# Redesigning a minibinder against a pyruvate dehydrogenase subunit

The target is the dihydrolipoyllysine-residue acetyltransferase component of the pyruvate dehydrogenase complex from Bacillota.

Target sequence: MPKHGLTMREGTVIKWLKKEGEEVKAGEEVVEIFTGKVNIMITAANEGILKKILVNEGCVAEVGTPIGIIEDIN

Starting binder: GTLSVLFVAIFEKDDGNPVYIFVFQFRKTKDGKITIERESFLVGGDELDEEDEKEIEKALKEIKKKAEEILEEEQ

Computed backbone of the complex, before any changes:
């Protein structure tokens, strides 16, 4: 029986709003994740390029699994 | 440019309330050091207690190891 401690859970990638190789601007939405309760939108903090998608649309991002790689312009 | 590895870590209590979501970006600086940028979201009412913070920190250490491996491979 759990004792009110935290449990990690997987998320689901709903949609990538950018393609691999596509430029992203600071503040631009890049991926939508369903967290089991709500959807969140992850935005780019800095101008860069979505270099690699590691978890595709409709797929589960397992606990502790990276979902993507971004290359900053700096 | 600098590469960042993007993770989303989702934590919940037994009843699914609250849910804490962390967005992590792990970056390798030019001197080879790994830094972490994080954002957090709280869905629900309760603040984290010390035990919860320890669990999050433990999970972060494991996620950081994976990020370091990926950043080395992508170089």
């Amino acid at each position: 029986m759990p004792k009110h401690g935290l449990t990690m859970r997987e998320g689901t990638v709903i949609k990538w709003l950018k393609k691999e190789g596509e430029e992203v601007k600071a503040g631009e939405e890049v991926v939508e994740i369903f967290t089991g309760k709500v959807n969140i939108m992850i935005t780019a903090a800095n101008e860069g390029i979505l270099k690699k998608i590691l978890v595709n649309e409709g797929c589960v991002a397992e606990v502790g699994t990276p979902i993507g790689i971004i290359e900053d312009i700096n | 440019g600098t590469l960042s590895v993007l993770f989303v870590a989702i934590f919940e209590k037994d009843d699914g309330n609250p849910v804490y979501i962390f967005v992590f970006q792990f970056r390798k600086t030019k001197d080879g050091k790994i830094t972490i940028e994080r954002e957090s979201f709280l869905v629900g009412g309760d603040e984290l207690d010390e035990e919860d913070e320890k669990e999050i920190e433990k999970a972060l250490k494991e996620i950081k190891k994976k990020a370091e491996e990926i950043l080395e491979e992508e170089q």

All structures and binding effects here come from computation, not from measurement.

## The binder's N-terminus and central strands

The first mutant of the starting design is G1D+V23I+L48V. The binder's G1 backbone hydrogen-bonds to target E71, its V23 rests on target I42, and its L48 grazes target L6. Predicted binding is preserved, so the starting design remains the running best. D1 puts like charge beside target E71, while I23 reaches target I40 as well as I42. A small penalty and a small gain may cancel.

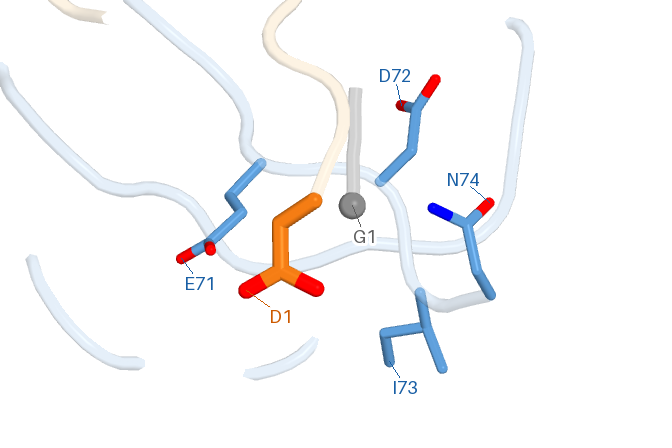
G1D near target E71, D72, I73 and N74, with old side chains in gray, new ones in orange and target residues in blue. Only one of the repeated predictions is pictured each time, with dashes for its possible hydrogen bonds; the description keeps to bonds found in a majority of the models.

In T2A+S4T+I21V, binder T2 and S4 start out paired through their backbones with target D72 and I70, and binder I21 lies against target T35 and I40. The prediction is affinity-neutral, and nothing is kept. V21 loses target I40, but both backbone pairings survive, as they can when a hydrogen bond needs no particular side chain.

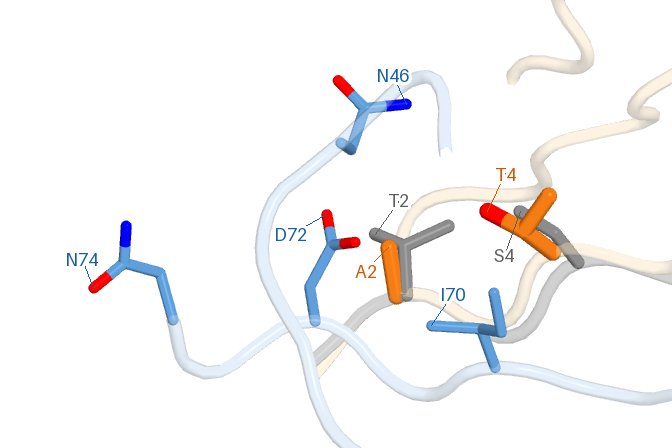
S4T and T2A with target N46, I70, D72 and N74.

Next is I10L+R27M+I56M. Binder I10 pairs with the backbone of target R9 and leans on R9 and T35, binder R27 forms a salt bridge with target D72, and helix residue I56 touches target L6. The variant's modelled affinity is lower than the running best's, so it is dropped. L10 keeps the old contacts, but M27 cannot form the bridge, and binder M56 and Y20 both ease away from target L6. Either loss could be responsible.

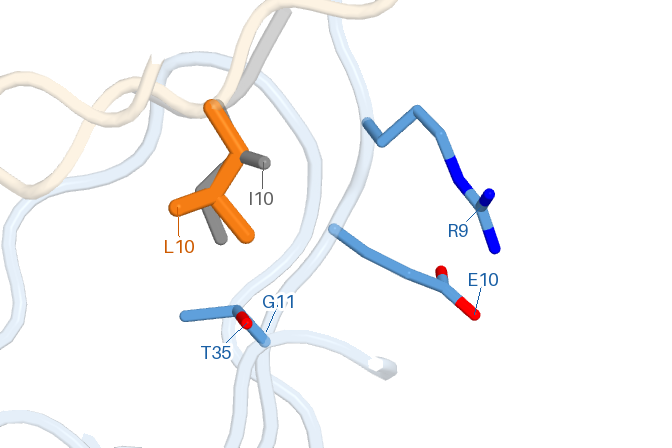
I10L with target R9, E10, G11 and T35.

S4Y+R27V+D52K changes the binder residues that pair with target I70, bridge to target D72 and touch target L6, respectively. Carrying these, the design is expected to bind more weakly than the running best and is set aside. Y4 adds packing and a hydrogen bond to target N46, and K52 still meets target L6, but V27 loses hold of the target. The new tyrosine contacts may not make up for the missing salt bridge.

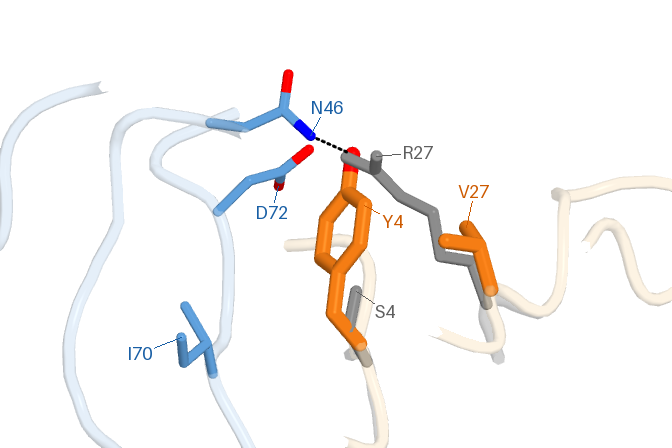
S4Y and R27V with target N46, I70 and D72.

## The first strand and the loop after it

In the mutant E12S+K13L+Q25S, the outgoing binder E12 pairs with target T7 and forms a salt bridge with target R9. Binder K13 touches target L6, and binder Q25 skims target T43 and A45. Computed binding is preserved, leaving the running best in place. S12 keeps the pairing and hydrogen-bonds to target R9, L13 covers target G5 and L6, and S25 falls short of the target. This salt bridge seems replaceable.

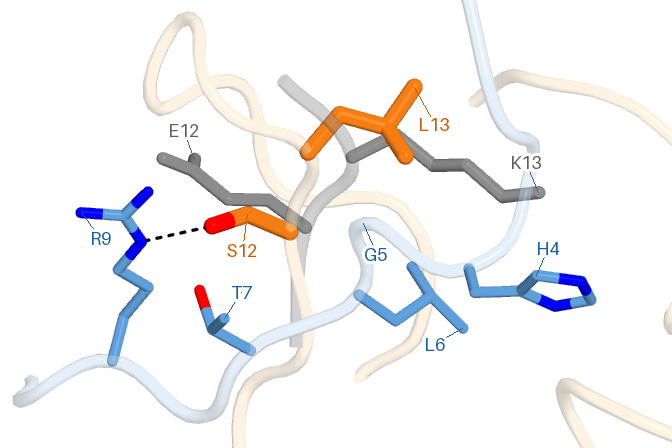
E12S and K13L with target H4, G5, L6, T7 and R9.

G1N+F7R+V19Y alters binder G1, bonded to target E71, binder F7, lying across target G64, T65 and P66, and binder V19, resting on target K37. The set is predicted to be strongly affinity-reducing and is discarded. N1 loses its contact, although R7 and Y19 add hydrogen bonds to target G64 and T35. The contacts alone do not explain so large a drop. One possibility is the cost of stripping water from a charged arginine where a nonpolar ring sat.

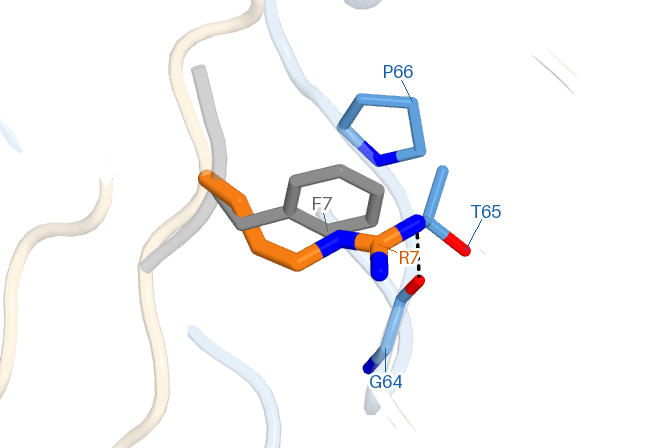
F7R with target G64, T65 and P66.

F7L+D14E+L48R replaces the same phenylalanine, plus binder D14, which brushes target K3 and G5, and binder L48, loosely beside target L6. Modelled affinity appears the same as the running best's, which stands. L7 covers the same patch, E14 pairs with the backbone of target G5, and R48 makes no lasting contact. Binder position 7 evidently does not need an aromatic ring.

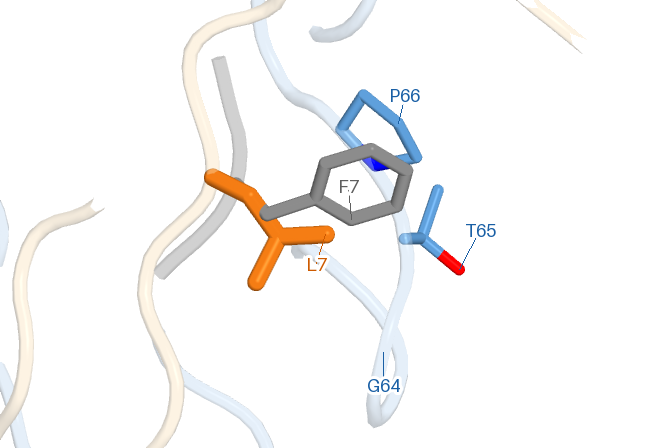
F7L with target G64, T65 and P66.

For L3V+F11Y+L48M, binder L3 begins against target K51, I69 and E71, binder F11 against target L6 and M8, and binder L48 at the fringe of target L6. This mutant is predicted to bind no differently from the running best and is not adopted. V3 gives up only target K51, Y11 keeps the ring's partners, and M48 sits clear. Conservative replacements seem to preserve the packing that matters.

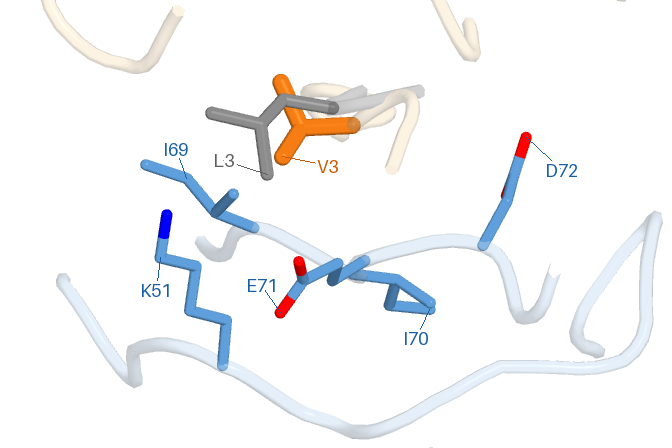
L3V with target K51, I69, I70, E71 and D72.

## The chain ends and the helix

The mutant L3K+R27L+E74K again changes binder L3, over target K51, I69 and E71, and binder R27, bridged to target D72. It also replaces binder E74, which bridges to target K52 and touches target I69. Predicted binding is diminished, so the running best stays. K3 retains target I69 and E71, but L27 only skims the surface and K74 disengages. Both salt bridges are gone, and new lysines near target K51 and K52 may add repulsion.

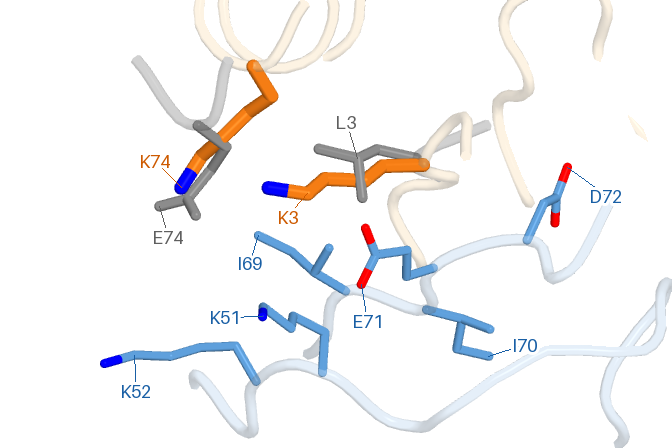
L3K and E74K with target K51, K52, I69, I70, E71 and D72.

T2A+D14E+E74L affects the binder's backbone partner for target D72, its light contact with target K3 and G5, and its bridge to target K52. The computed verdict is affinity-neutral, with nothing carried forward. A2 keeps the pairing, E14 stays marginal, and L74 holds target I69 without the bridge. That bridge looks dispensable, which shifts suspicion for the previous mutant toward R27L or the added lysines.

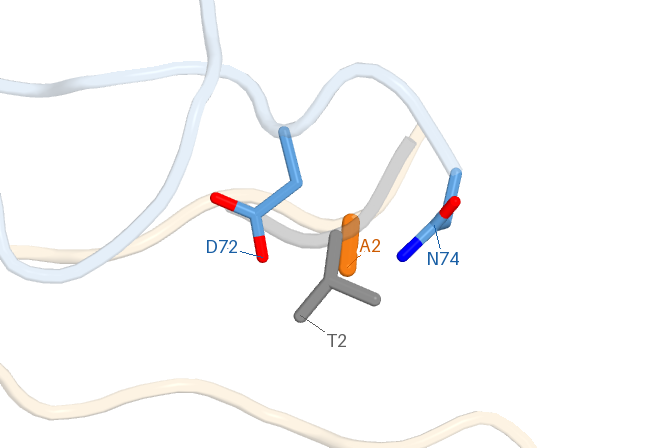
T2A with target D72 and N74.

In Q25H+D52G+E74Q, binder Q25 originally skims target T43 and A45, binder D52 touches target L6, and binder E74 engages target K52 and I69. Expected affinity matches that of the running best, which is retained. H25 remains peripheral, and Q74 keeps only target I69. G52 largely lets go of target L6, but binder L48 moves in, perhaps compensating.

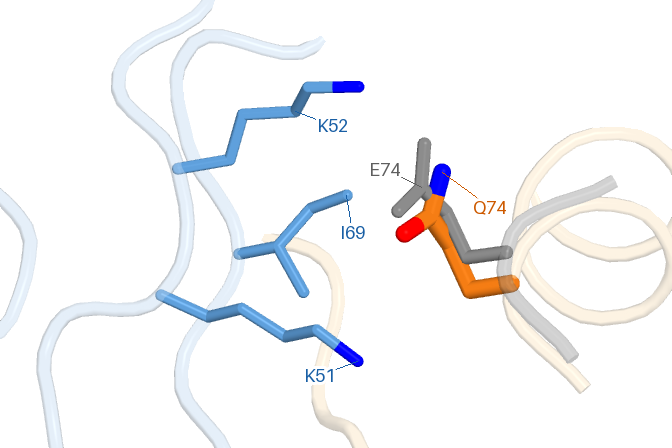
E74Q with target K51, K52 and I69.

## The hairpin loop and the sheet face

F7I+E12K+D14E replaces the binder's ring over target G64 to P66, its glutamate bridged to target R9, and its aspartate near target K3 and G5. The design is predicted to bind much like the running best and goes no further. I7 covers the same patch, and E14 only brushes target K3. K12 stays paired with target T7 and hydrogen-bonds to the backbone of target T35, which may explain why charge reversal is tolerated.

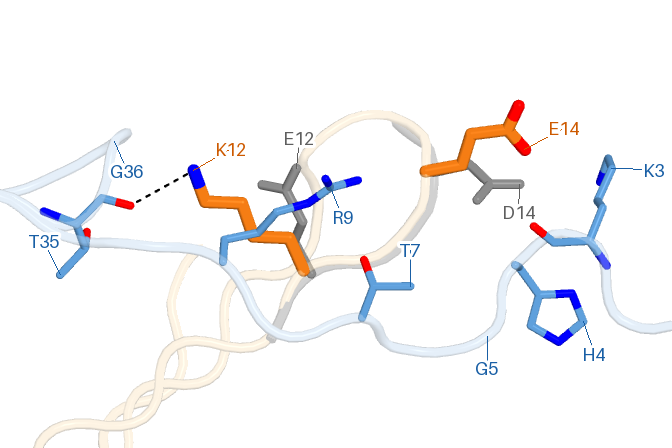
E12K and D14E with target K3, H4, G5, T7, R9, T35 and G36.

The mutant D14E+E39Q+F41W starts from binder D14, loosely near target K3 and G5, and third-strand residues E39 and F41, neither of which holds the target. Predicted binding is enhanced, and this becomes the running best. E14 hydrogen-bonds to target H4, Q39 bonds to both backbone and side chain of target T43, and W41 reaches target I40. D14E has appeared in several neutral mutants, so the newly engaged third strand is the likelier source, though no replacement is isolated.

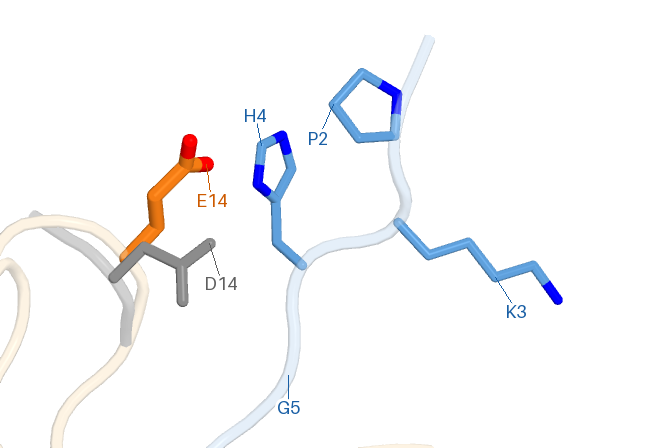
D14E with target P2, K3, H4 and G5.

On that background comes I10A+K13R+K30R. Binder I10 leans on target R9 and T35, binder K13 touches target L6, and binder K30 is off the interface. The prediction is affinity-reducing, and the set is dropped. A10 keeps its backbone pairing but no longer packs against target R9. R13 gains contact with target H4 while bringing positive charge close to target K3, and R30 stays remote. Lost packing and repulsion are both plausible causes.

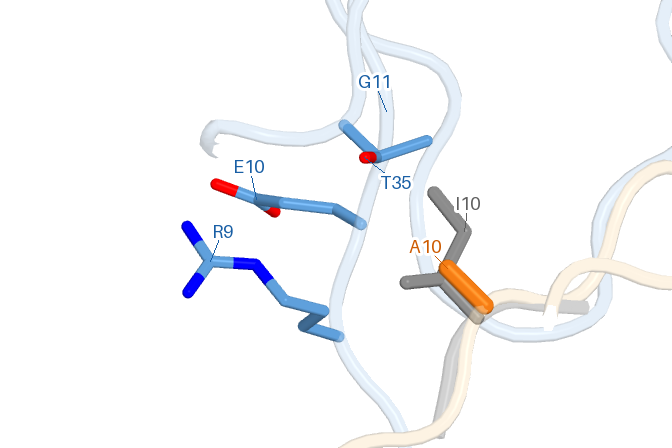
I10A with target R9, E10, G11 and T35.

In T2A+V8P+P18V, binder T2 pairs with target D72, binder V8 now only grazes target I33, I42 and I67, and binder P18 has no target partner. Modelled affinity seems the same as the running best's, so that design stays. A2 remains paired, P8 settles against target I67, and V18 stays clear. Proline often disrupts strands, but this position has no backbone hydrogen bond with the target to lose.

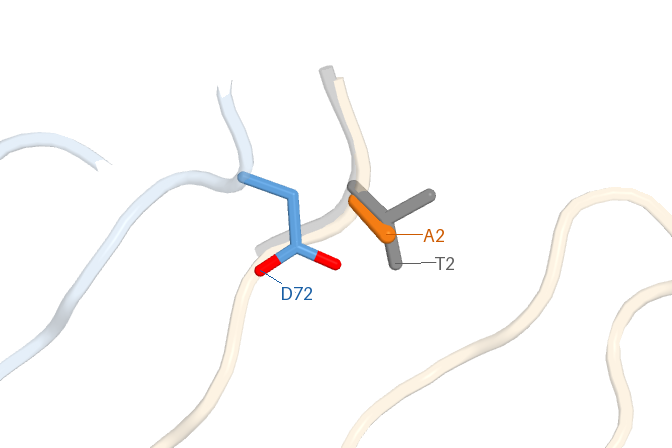
T2A with target D72.

V5I+E14D+Q25N changes binder V5, which skims target P66, G68 and I69, and binder E14, bonded to target H4. It also changes binder Q25, which in the running best bonds to the backbone of target A45. This mutant is expected to bind more weakly and is discarded. I5 adds nothing, D14 and N25 lose those hydrogen bonds, and binder E37 leaves target A45. Each shortened side chain is probably a carbon short of its partner.

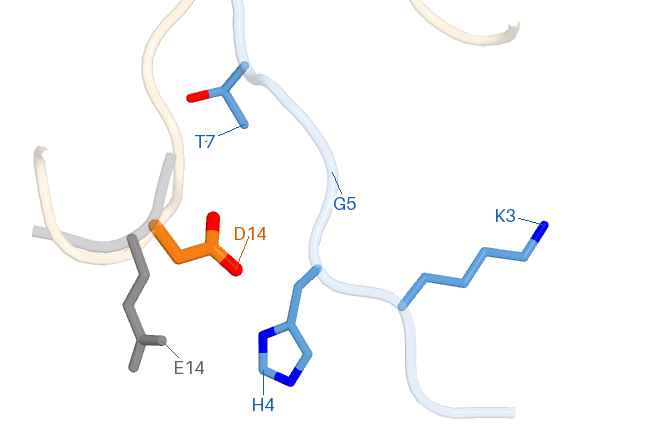
E14D with target K3, H4, G5 and T7.

In the mutant V23A+E37N+I70V, the outgoing binder residues rest on target I42, A45 and P66, respectively. Predicted binding is enhanced, making this the running best. A23 and N37 keep their partners, V70 loosens its contact, and binder K66 loses a hydrogen bond to target G64, while binder V43 gains target K37. These contacts do not clearly explain the gain. Smaller side chains may let the sheet settle more comfortably.

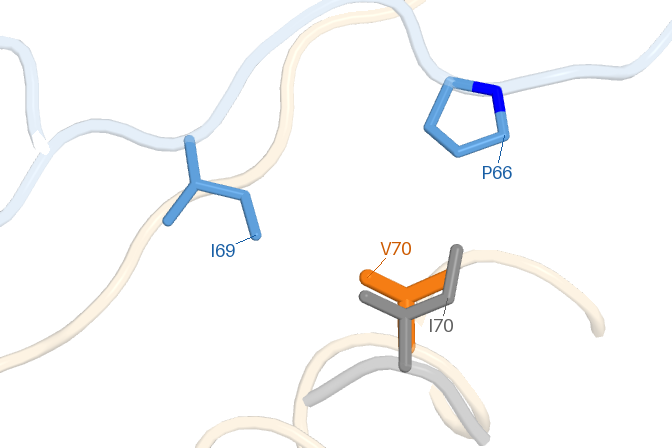
I70V with target P66 and I69.

## What this target wants

The overall best design carries D14E+V23A+E37N+E39Q+F41W+I70V. It is predicted to bind far better than the start, with a confidently modelled interface.

Final binder: GTLSVLFVAIFEKEDGNPVYIFAFQFRKTKDGKITINRQSWLVGGDELDEEDEKEIEKALKEIKKKAEEVLEEEQ

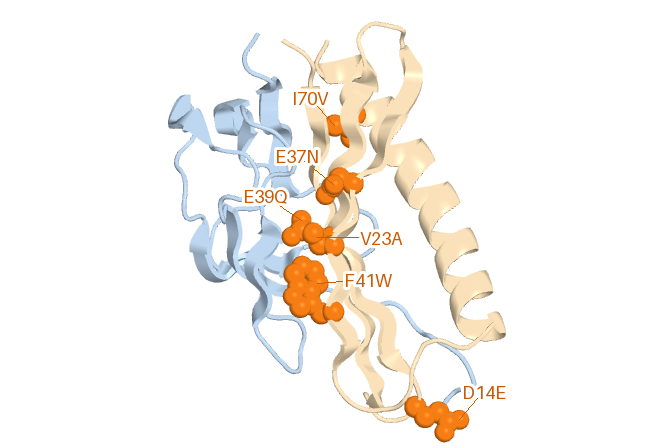
The final complex, with the target in pale blue, the binder in pale orange and side chains that differ from the start as orange spheres.

The predictions favor a binder whose N-terminus and first strand pair with the target's backbone in two places. Binder positions 2, 4 and 6 meet target D72, I70, G68 and I67, and positions 10 and 12 meet target R9 and T7. Positions 2 and 12 accept varied side chains, and position 4 accepts serine or threonine.

Around that pairing, the models favor nonpolar cover: F, L or I at binder position 7 over target P66, isoleucine at 10, and an aromatic ring at 11 against target L6 and M8. A small residue suffices at binder position 23 over target I42. The third strand fares best with N37, Q39 and W41 facing target A45, T43 and I40. Polar side chains appear to need enough reach, as with binder E14 to target H4 and binder Q25 to target A45.

Binder R27 is worth keeping opposite target D72, since every mutant replacing it has weaker predicted binding, whereas the salt bridges from binder positions 12 and 74 appear optional. The predictions also caution against arginine at binder position 7, alanine at 10, and added positive charge near target K3, K51 or K52. Each of those warnings is an inference from mutants carrying several replacements at once.